The target is a CdiI immunity protein domain-containing protein from Alphaproteobacteria.

Target sequence: MKLYRDEHNDPRAEAEGDLAILAAYLESDVQEDKEAAIELLQFLERKHGERIGNAYSITFDDKYVSIEPLHDAEGVQKIGRNIFFQAVEAWIVFISD

Starting nanobody, numbered sequentially along the chain: QVQLVESGGGLVQAGGSLRLSCAASGITFSNFAMGWYRQAPGKERELVAGIAREVPIEYYADSVKGRFTISRDNAKNTVYLQMNSLKPEDTAVYYCAARRIRVGNLEYWGQGTQVTVSS

A model of the two together, with the target as the first chain:
Amino acid sequence: MKLYRDEHNDPRAEAEGDLAILAAYLESDVQEDKEAAIELLQFLERKHGERIGNAYSITFDDKYVSIEPLHDAEGVQKIGRNIFFQAVEAWIVFISD
Amino acid sequence: QVQLVESGGGLVQAGGSLRLSCAASGITFSNFAMGWYRQAPGKERELVAGIAREVPIEYYADSVKGRFTISRDNAKNTVYLQMNSLKPEDTAVYYCAARRIRVGNLEYWGQGTQVTVSS
């Protein structure tokens, strides 16, 4: 996964494979919202919570983070908790600079 | 006692390459996201590159994208910055930083290493 700012200075993420859904989520449903990003880490730590964003619904349990598109027929994608933590941590550092 | 020690700086001609290293001690290195920052005289410190702990997540300033590569070796407690196609505008003091967001926003900085790119 590579994080960068586009020509409008908006934060973006580029990824392949298992990280692609995380890149899409961060770019669409988190963006510059540092407090939302911190809240996601709190849900992760509590192993419970839900957030409905611009393009996705995200939920947290004791094993996975589940990301589901709001408007597509695509199914739920499950992400390991450690992978999700590191992605959001990197995003917070990136958007804070 | 936490220490981040940068090395590999120096004088290089434009178009040349340098590899910076930052050796960490006094922390559990694998728990920290690592970054390189730089500051030119009269300018604010700016992000150059960053890398996550274990997951392959990295980011770059637009000015260095495609020329610089960050990497880390958790076994050696070291983060690297490969700098290729160096330009006079890359002249700055380069700082290593270690950050951990979820535990009291821990942040540690190195003393810096000078990079000078001549035309």

All structures and effects described here are computed, not measured by experiment.

## Mutant 1: R99Y

Arg99, in the binder's CDR3, lies against target Val93 and forms a salt bridge with target Asp97. With R99Y, predicted affinity rises sharply. Tyrosine keeps the Val93 contact, and binder Leu47 gains one with target Phe94, although the salt bridge disappears and binder Tyr37 leaves Asp97. An uncharged side chain probably suits this nonpolar stretch of helix better. The mutant becomes the working design.

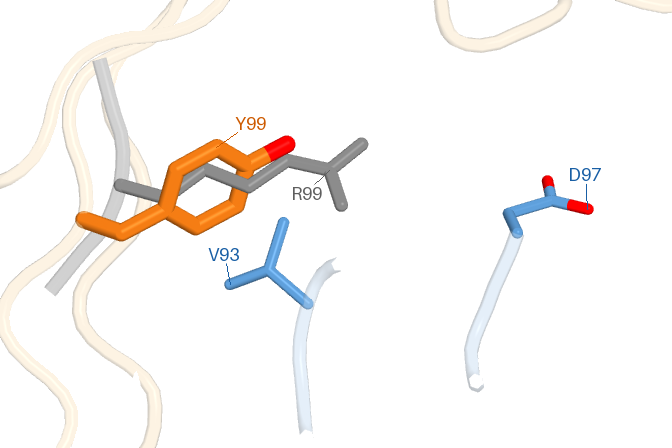
R99Y beside target Val93 and Asp97, with the old side chain gray, the new one orange and target residues blue. Each close-up shows one of several predicted models, with close polar atoms joined by dashes; the text goes by what most predictions agree on, which may be fewer bonds.

## Mutant 2: Y99L

The binder's new Tyr99 rests on target Val93. In this binder, Y99L leaves predicted binding about the same. Leucine reaches Val93 too, suggesting that hydrophobic bulk suffices without an aromatic ring. Tyr99 stays.

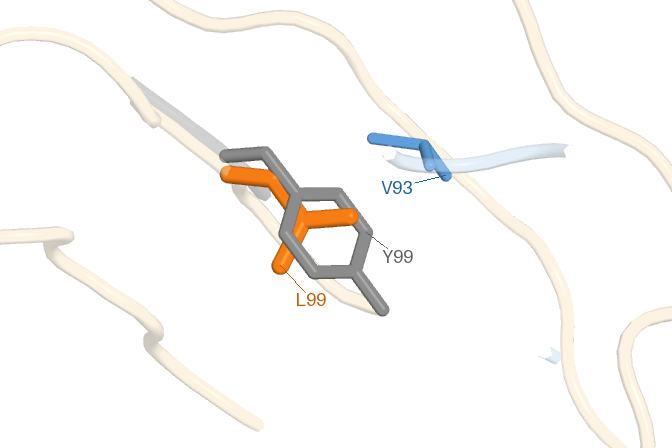
Y99L beside target Val93.

## Mutant 3: A33T/I57Y

Binder Ala33, in CDR1, grazes target Glu89, while Ile57, in CDR2, nestles against target Met1, Gln86 and Ala87. In the A33T/I57Y variant, predicted recognition is far poorer. No reliable binding arrangement emerges. Both side chains grow, so crowding is plausible, but neither can be singled out, and the pair is dropped.

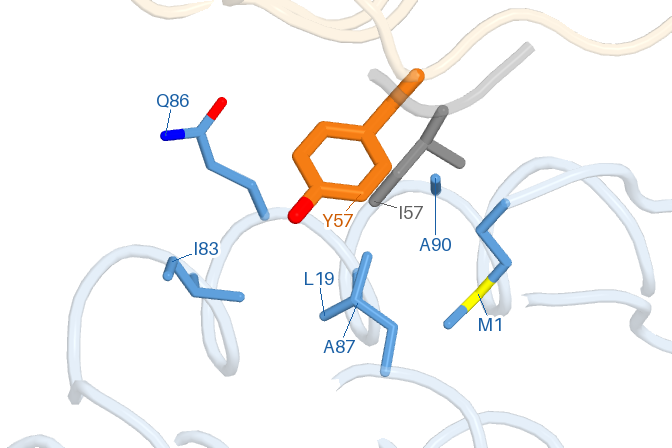
I57Y among target Met1, Leu19, Ile83, Gln86, Ala87 and Ala90.

## Mutant 4: I57L

Here binder Ile57, between target Met1, Gln86 and Ala87, changes alone to its isomer. When I57L is introduced, the modelled complex is much weaker. Leucine trades Gln86 for target Ala90, binder Val55 loses target Leu19, and binder Glu58 loses its backbone hydrogen bonds to target Met1 and Leu3. Moving the branch point apparently disturbs the seating of CDR2 against the target's first strand. Isoleucine is retained.

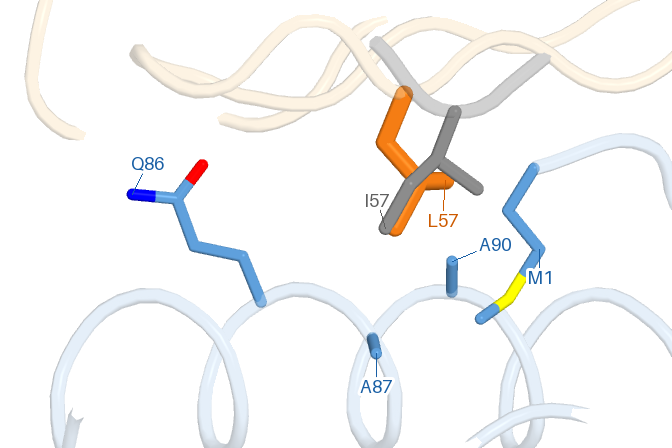
I57L with target Met1, Gln86, Ala87 and Ala90.

## Mutant 5: P56S

Binder Pro56, in CDR2, touches target Leu19 and shares a main-chain hydrogen bond with target Met1. Swapping in P56S is expected to give a much weaker binder. Serine preserves the hydrogen bond but loses Leu19. The proline ring may both supply nonpolar surface and hold the loop in shape, and it is kept.

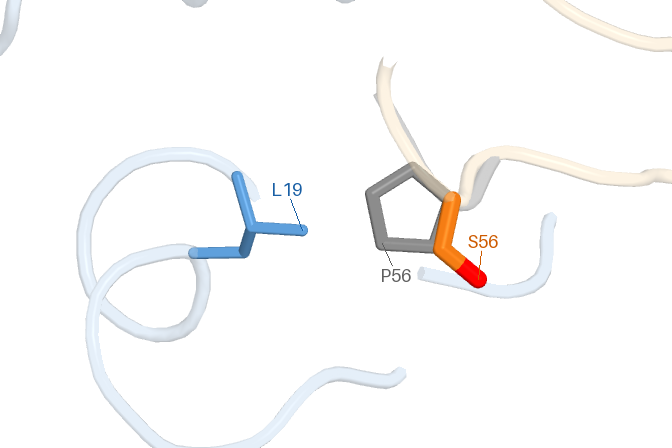
P56S near target Leu19.

## Mutant 6: I101K

Binder Ile101, in CDR3, lies against target Glu89 and Ile92, with a backbone hydrogen bond to Glu89. The I101K change seems to hurt predicted binding badly. The mutant cannot be placed on the target with confidence. Despite the nearby glutamate, a charged group is probably costly on this largely nonpolar patch, and lysine is not adopted.

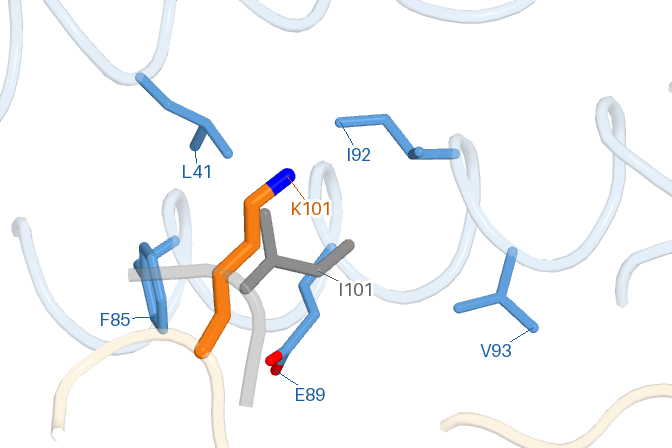
I101K amid target Leu41, Phe85, Glu89, Ile92 and Val93.

## Mutant 7: A52V/R53H

In CDR2, binder Ala52 only brushes target Gln86. Arg53 lies along target Phe85 and Gln86, makes a backbone hydrogen bond to Gln86 and pairs with target Glu89. In the event of A52V/R53H, affinity is predicted to fall steeply. Both new residues contact Gln86, but the Phe85 contact and salt bridge vanish. Binder Val55, Ile57 and Glu58 also lose hold of target Leu19, Gln86 and Leu3, respectively. One or both mutations may displace the loop, and neither is kept.

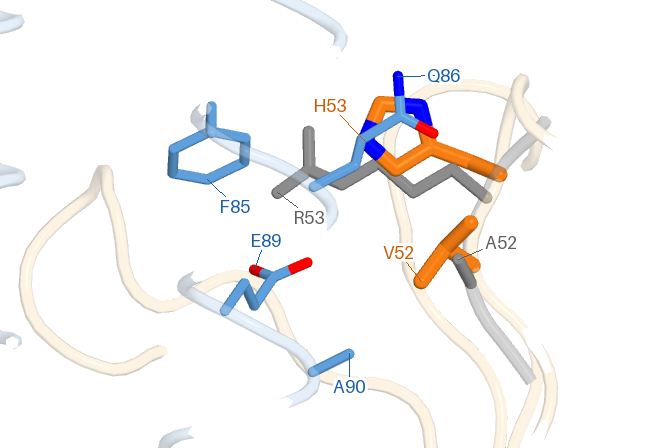
A52V/R53H facing target Phe85, Gln86, Glu89 and Ala90.

## Mutant 8: R53S

Binder Arg53, spanning target Phe85, Gln86 and Glu89, is now replaced on its own. In this binder, R53S improves predicted binding. Serine merely hydrogen-bonds to Gln86, and binder Leu47 loses target Phe94, so the contacts do not explain the gain. Perhaps a compact residue fits more easily than a long, flexible one. This mutant becomes the working design.

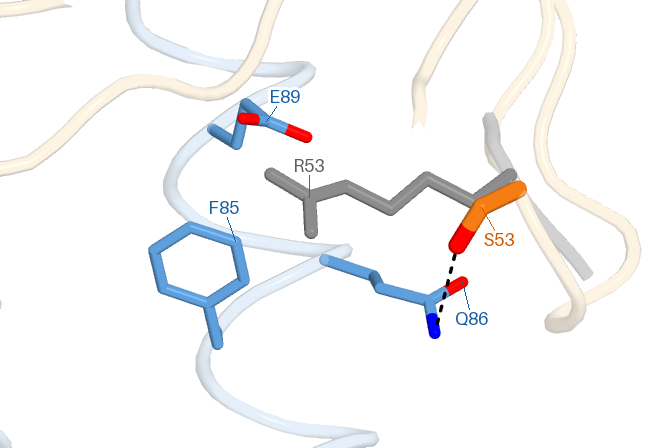
R53S facing target Phe85, Gln86 and Glu89.

## Mutant 9: S53P/I101L

Binder Ser53 hydrogen-bonds to target Gln86, and Ile101 meets target Glu89 and Ile92. In the S53P/I101L variant, predicted recognition is better. Proline rests against Gln86, leucine reproduces isoleucine's contacts, and binder Leu47 regains target Phe94. A stiffer CDR2 or a snugger fit in CDR3 could be responsible, but the effects cannot be separated. Both mutations enter the working design.

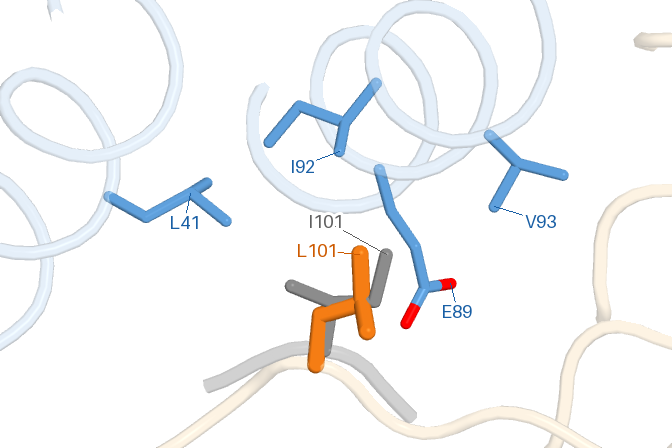
I101L with target Leu41, Glu89, Ile92 and Val93.

## Mutant 10: Y59V/L101K

Binder Tyr59, in CDR2, covers target Leu3, Ala90, Val93 and Phe94, while Leu101 adjoins target Glu89 and Ile92. When Y59V/L101K is introduced, the computed complex is far weaker. No dependable structure is obtained. Lysine at 101 was already damaging alone, so valine's share is unknown. The working design is unchanged.

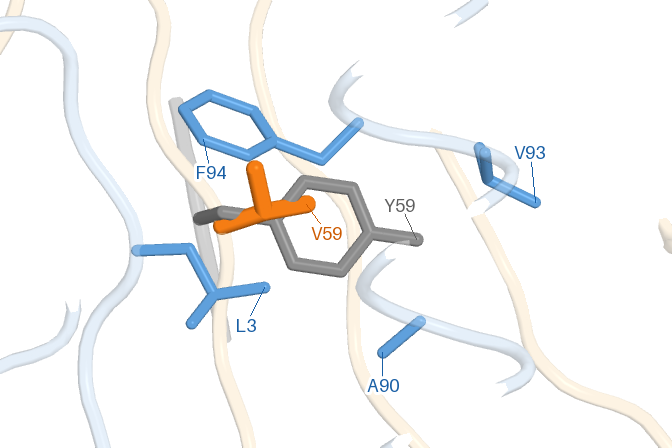
Y59V over target Leu3, Ala90, Val93 and Phe94.

## Mutant 11: L101N

Binder Leu101 presses on target Glu89 and Ile92 and bonds to Glu89 through its backbone. Swapping in L101N leaves a much weaker binder by prediction. Asparagine, similar in size but polar, keeps the hydrogen bond and loses the packing. Together with the lysine result, this points to a need for a hydrophobic side chain. Leucine stays.

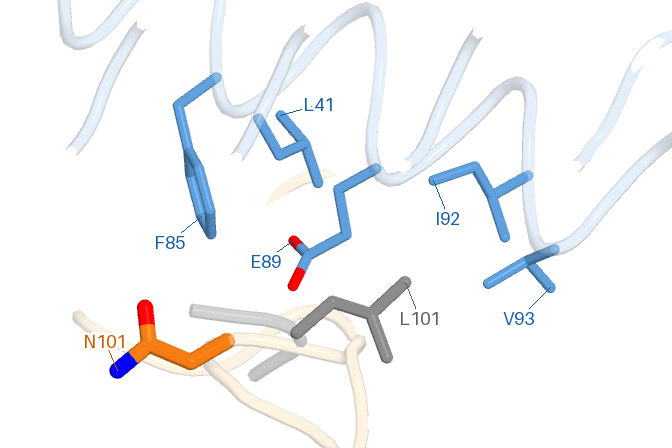
L101N amid target Leu41, Phe85, Glu89, Ile92 and Val93.

## Mutant 12: V103S

Binder Val103, in CDR3, has no persistent contact with the target. The V103S change seems to do little to predicted affinity. Serine adds a hydrogen bond to target Glu45, but such a peripheral bond may only replace one with water. Valine remains.

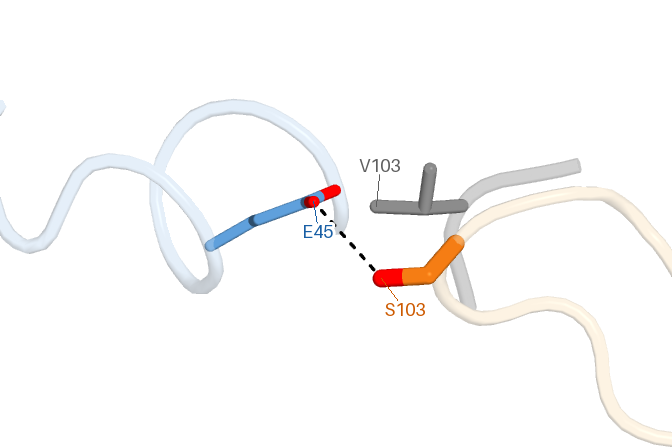
V103S near target Glu45.

## Mutant 13: E54D

Binder Glu54, in CDR2, engages target Gln86 by a backbone hydrogen bond. In the event of E54D, affinity is expected to stay about level. Aspartate keeps that bond and adds another to Gln86, so side-chain length appears to matter little. The mutation is not carried forward.

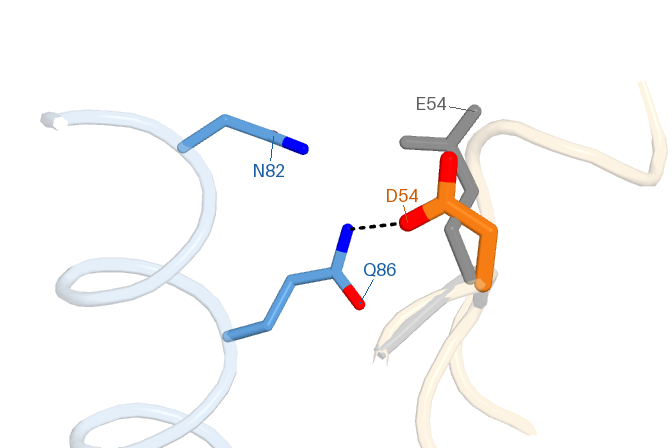
E54D beside target Asn82 and Gln86.

## Mutant 14: P53R/Y99H

Binder Pro53 sits against target Gln86, and Tyr99 now only skims target Glu89. In this binder, P53R/Y99H greatly reduces predicted binding. Arginine contacts Gln86 and recovers target Phe85, but not its salt bridge, while histidine lightly touches Glu89 and target Val93. The loss fits the earlier preferences for a small residue at 53 and a hydrophobic one at 99, without isolating either. Both mutations are discarded.

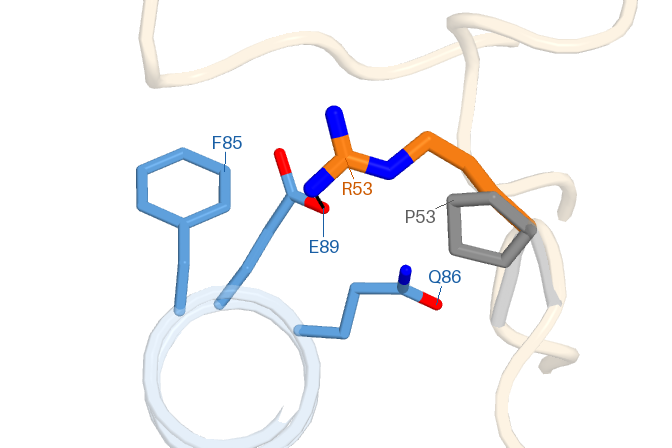
P53R facing target Phe85, Gln86 and Glu89.

## Mutant 15: I57S

Binder Ile57 fills the space between target Met1, Gln86 and Ala87. In the I57S variant, modelled recognition is much poorer. The complex has no well-defined arrangement. Small, polar serine presumably leaves a gap, and since leucine also fared poorly, shape appears to matter alongside hydrophobicity. Ile57 is kept.

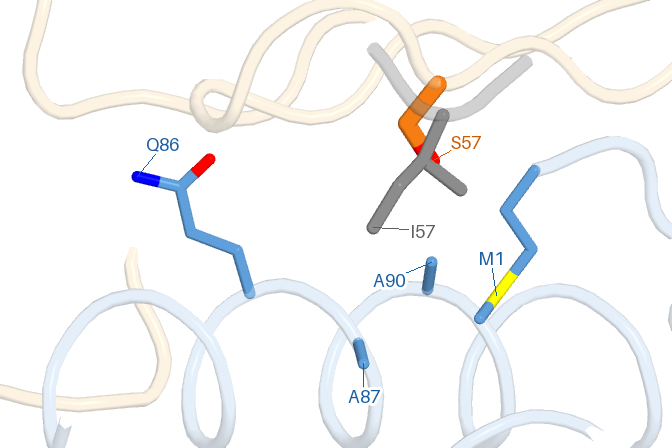
I57S, laid onto the earlier design's pose, with target Met1, Gln86, Ala87 and Ala90.

## Mutant 16: E54Q

Binder Glu54, with its backbone bond to target Gln86, now loses its charge. When E54Q is introduced, the predicted complex is about as tight as before. Glutamine retains that bond and adds hydrogen bonds to target Asn82 and Gln86, while binder Pro56 slips off target Leu19. The charge seems dispensable, and the tolerated slip hints that Pro56 matters for more than its Leu19 contact. Glu54 stays.

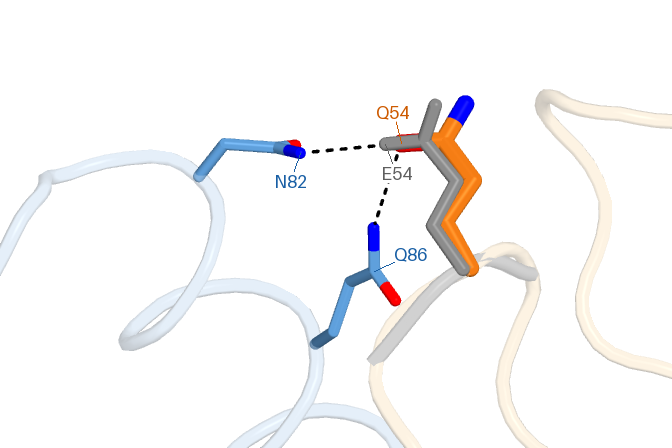
E54Q beside target Asn82 and Gln86.

## Mutant 17: V103R

Binder Val103 again starts without a steady partner on the target. Swapping in V103R is predicted to give a roughly equally good binder. Arginine forms a salt bridge with target Glu45, and binder Leu47 loses target Phe94. As with serine, a polar link at this probably exposed edge brings no net benefit, and valine is retained.

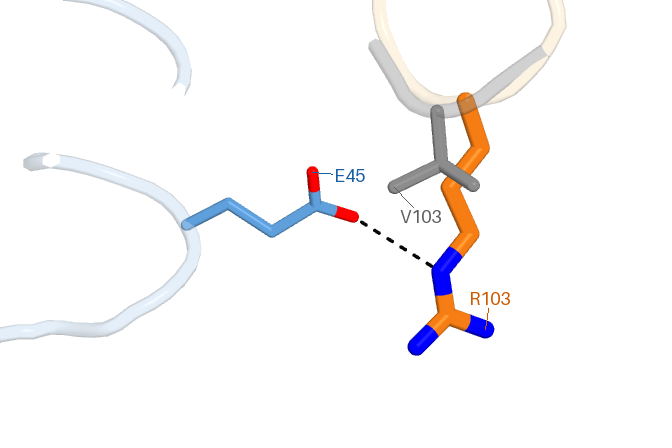
V103R near target Glu45.

## Mutant 18: Y59R

The ring of binder Tyr59 lies across target Leu3, Ala90, Val93 and Phe94. The Y59R change seems to hurt predicted binding severely. Arginine keeps Leu3 and Phe94 and forms a salt bridge with target Asp97, but abandons Ala90 and Val93. Binder Ile57 gains Leu3, while Leu47 loses Phe94 and its backbone hydrogen bond to Asp97. The ion pair probably cannot replace broad nonpolar coverage, and tyrosine stays.

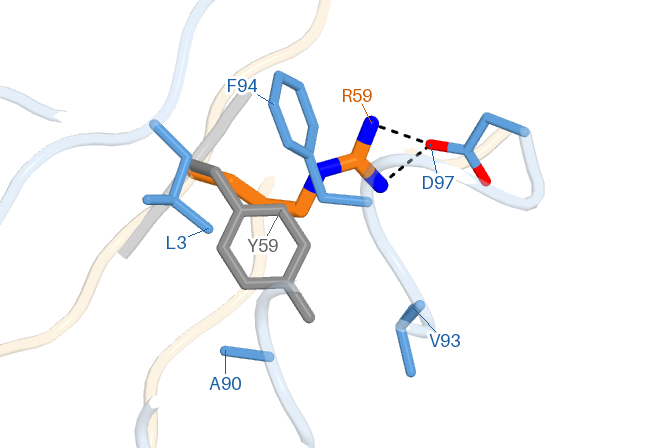
Y59R with target Leu3, Ala90, Val93, Phe94 and Asp97.

## What the target asks of a binder

The best design is mutant 9, which differs from the start by R53P/R99Y/I101L. Its interface is modelled with confidence, and its predicted binding is far better than the starting nanobody's.

Final sequence: QVQLVESGGGLVQAGGSLRLSCAASGITFSNFAMGWYRQAPGKERELVAGIAPEVPIEYYADSVKGRFTISRDNAKNTVYLQMNSLKPEDTAVYYCAAYRLRVGNLEYWGQGTQVTVSS

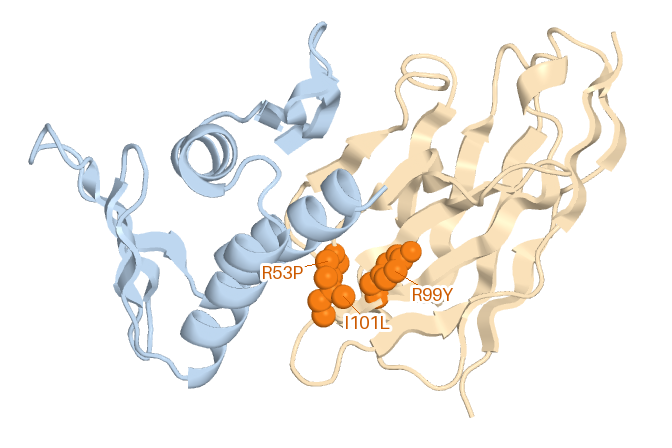
The final complex, with the target pale blue, the binder pale orange and side chains that differ from the start as orange spheres.

The predictions favor a binder whose CDR2 pairs its backbone with target Met1 and Leu3 while covering the helical face from Ile83 to Phe94. Binder positions 56, 57 and 59 carry much of this interface and do best with proline, isoleucine and a broad aromatic tyrosine, respectively. Position 53 favors a compact serine or proline beside target Gln86. In CDR3, position 101 needs an aliphatic leucine or isoleucine against target Glu89 and Ile92, and position 99 prefers tyrosine or leucine to arginine.

Binder positions 54 and 103 tolerate the polar replacements tried, but their extra bonds bring no predicted gain. The changes to avoid are reshaping Ile57, replacing Pro56 with a flexible serine, putting polar or charged groups at 101, and trading the nonpolar coverage of Tyr59 for a salt bridge.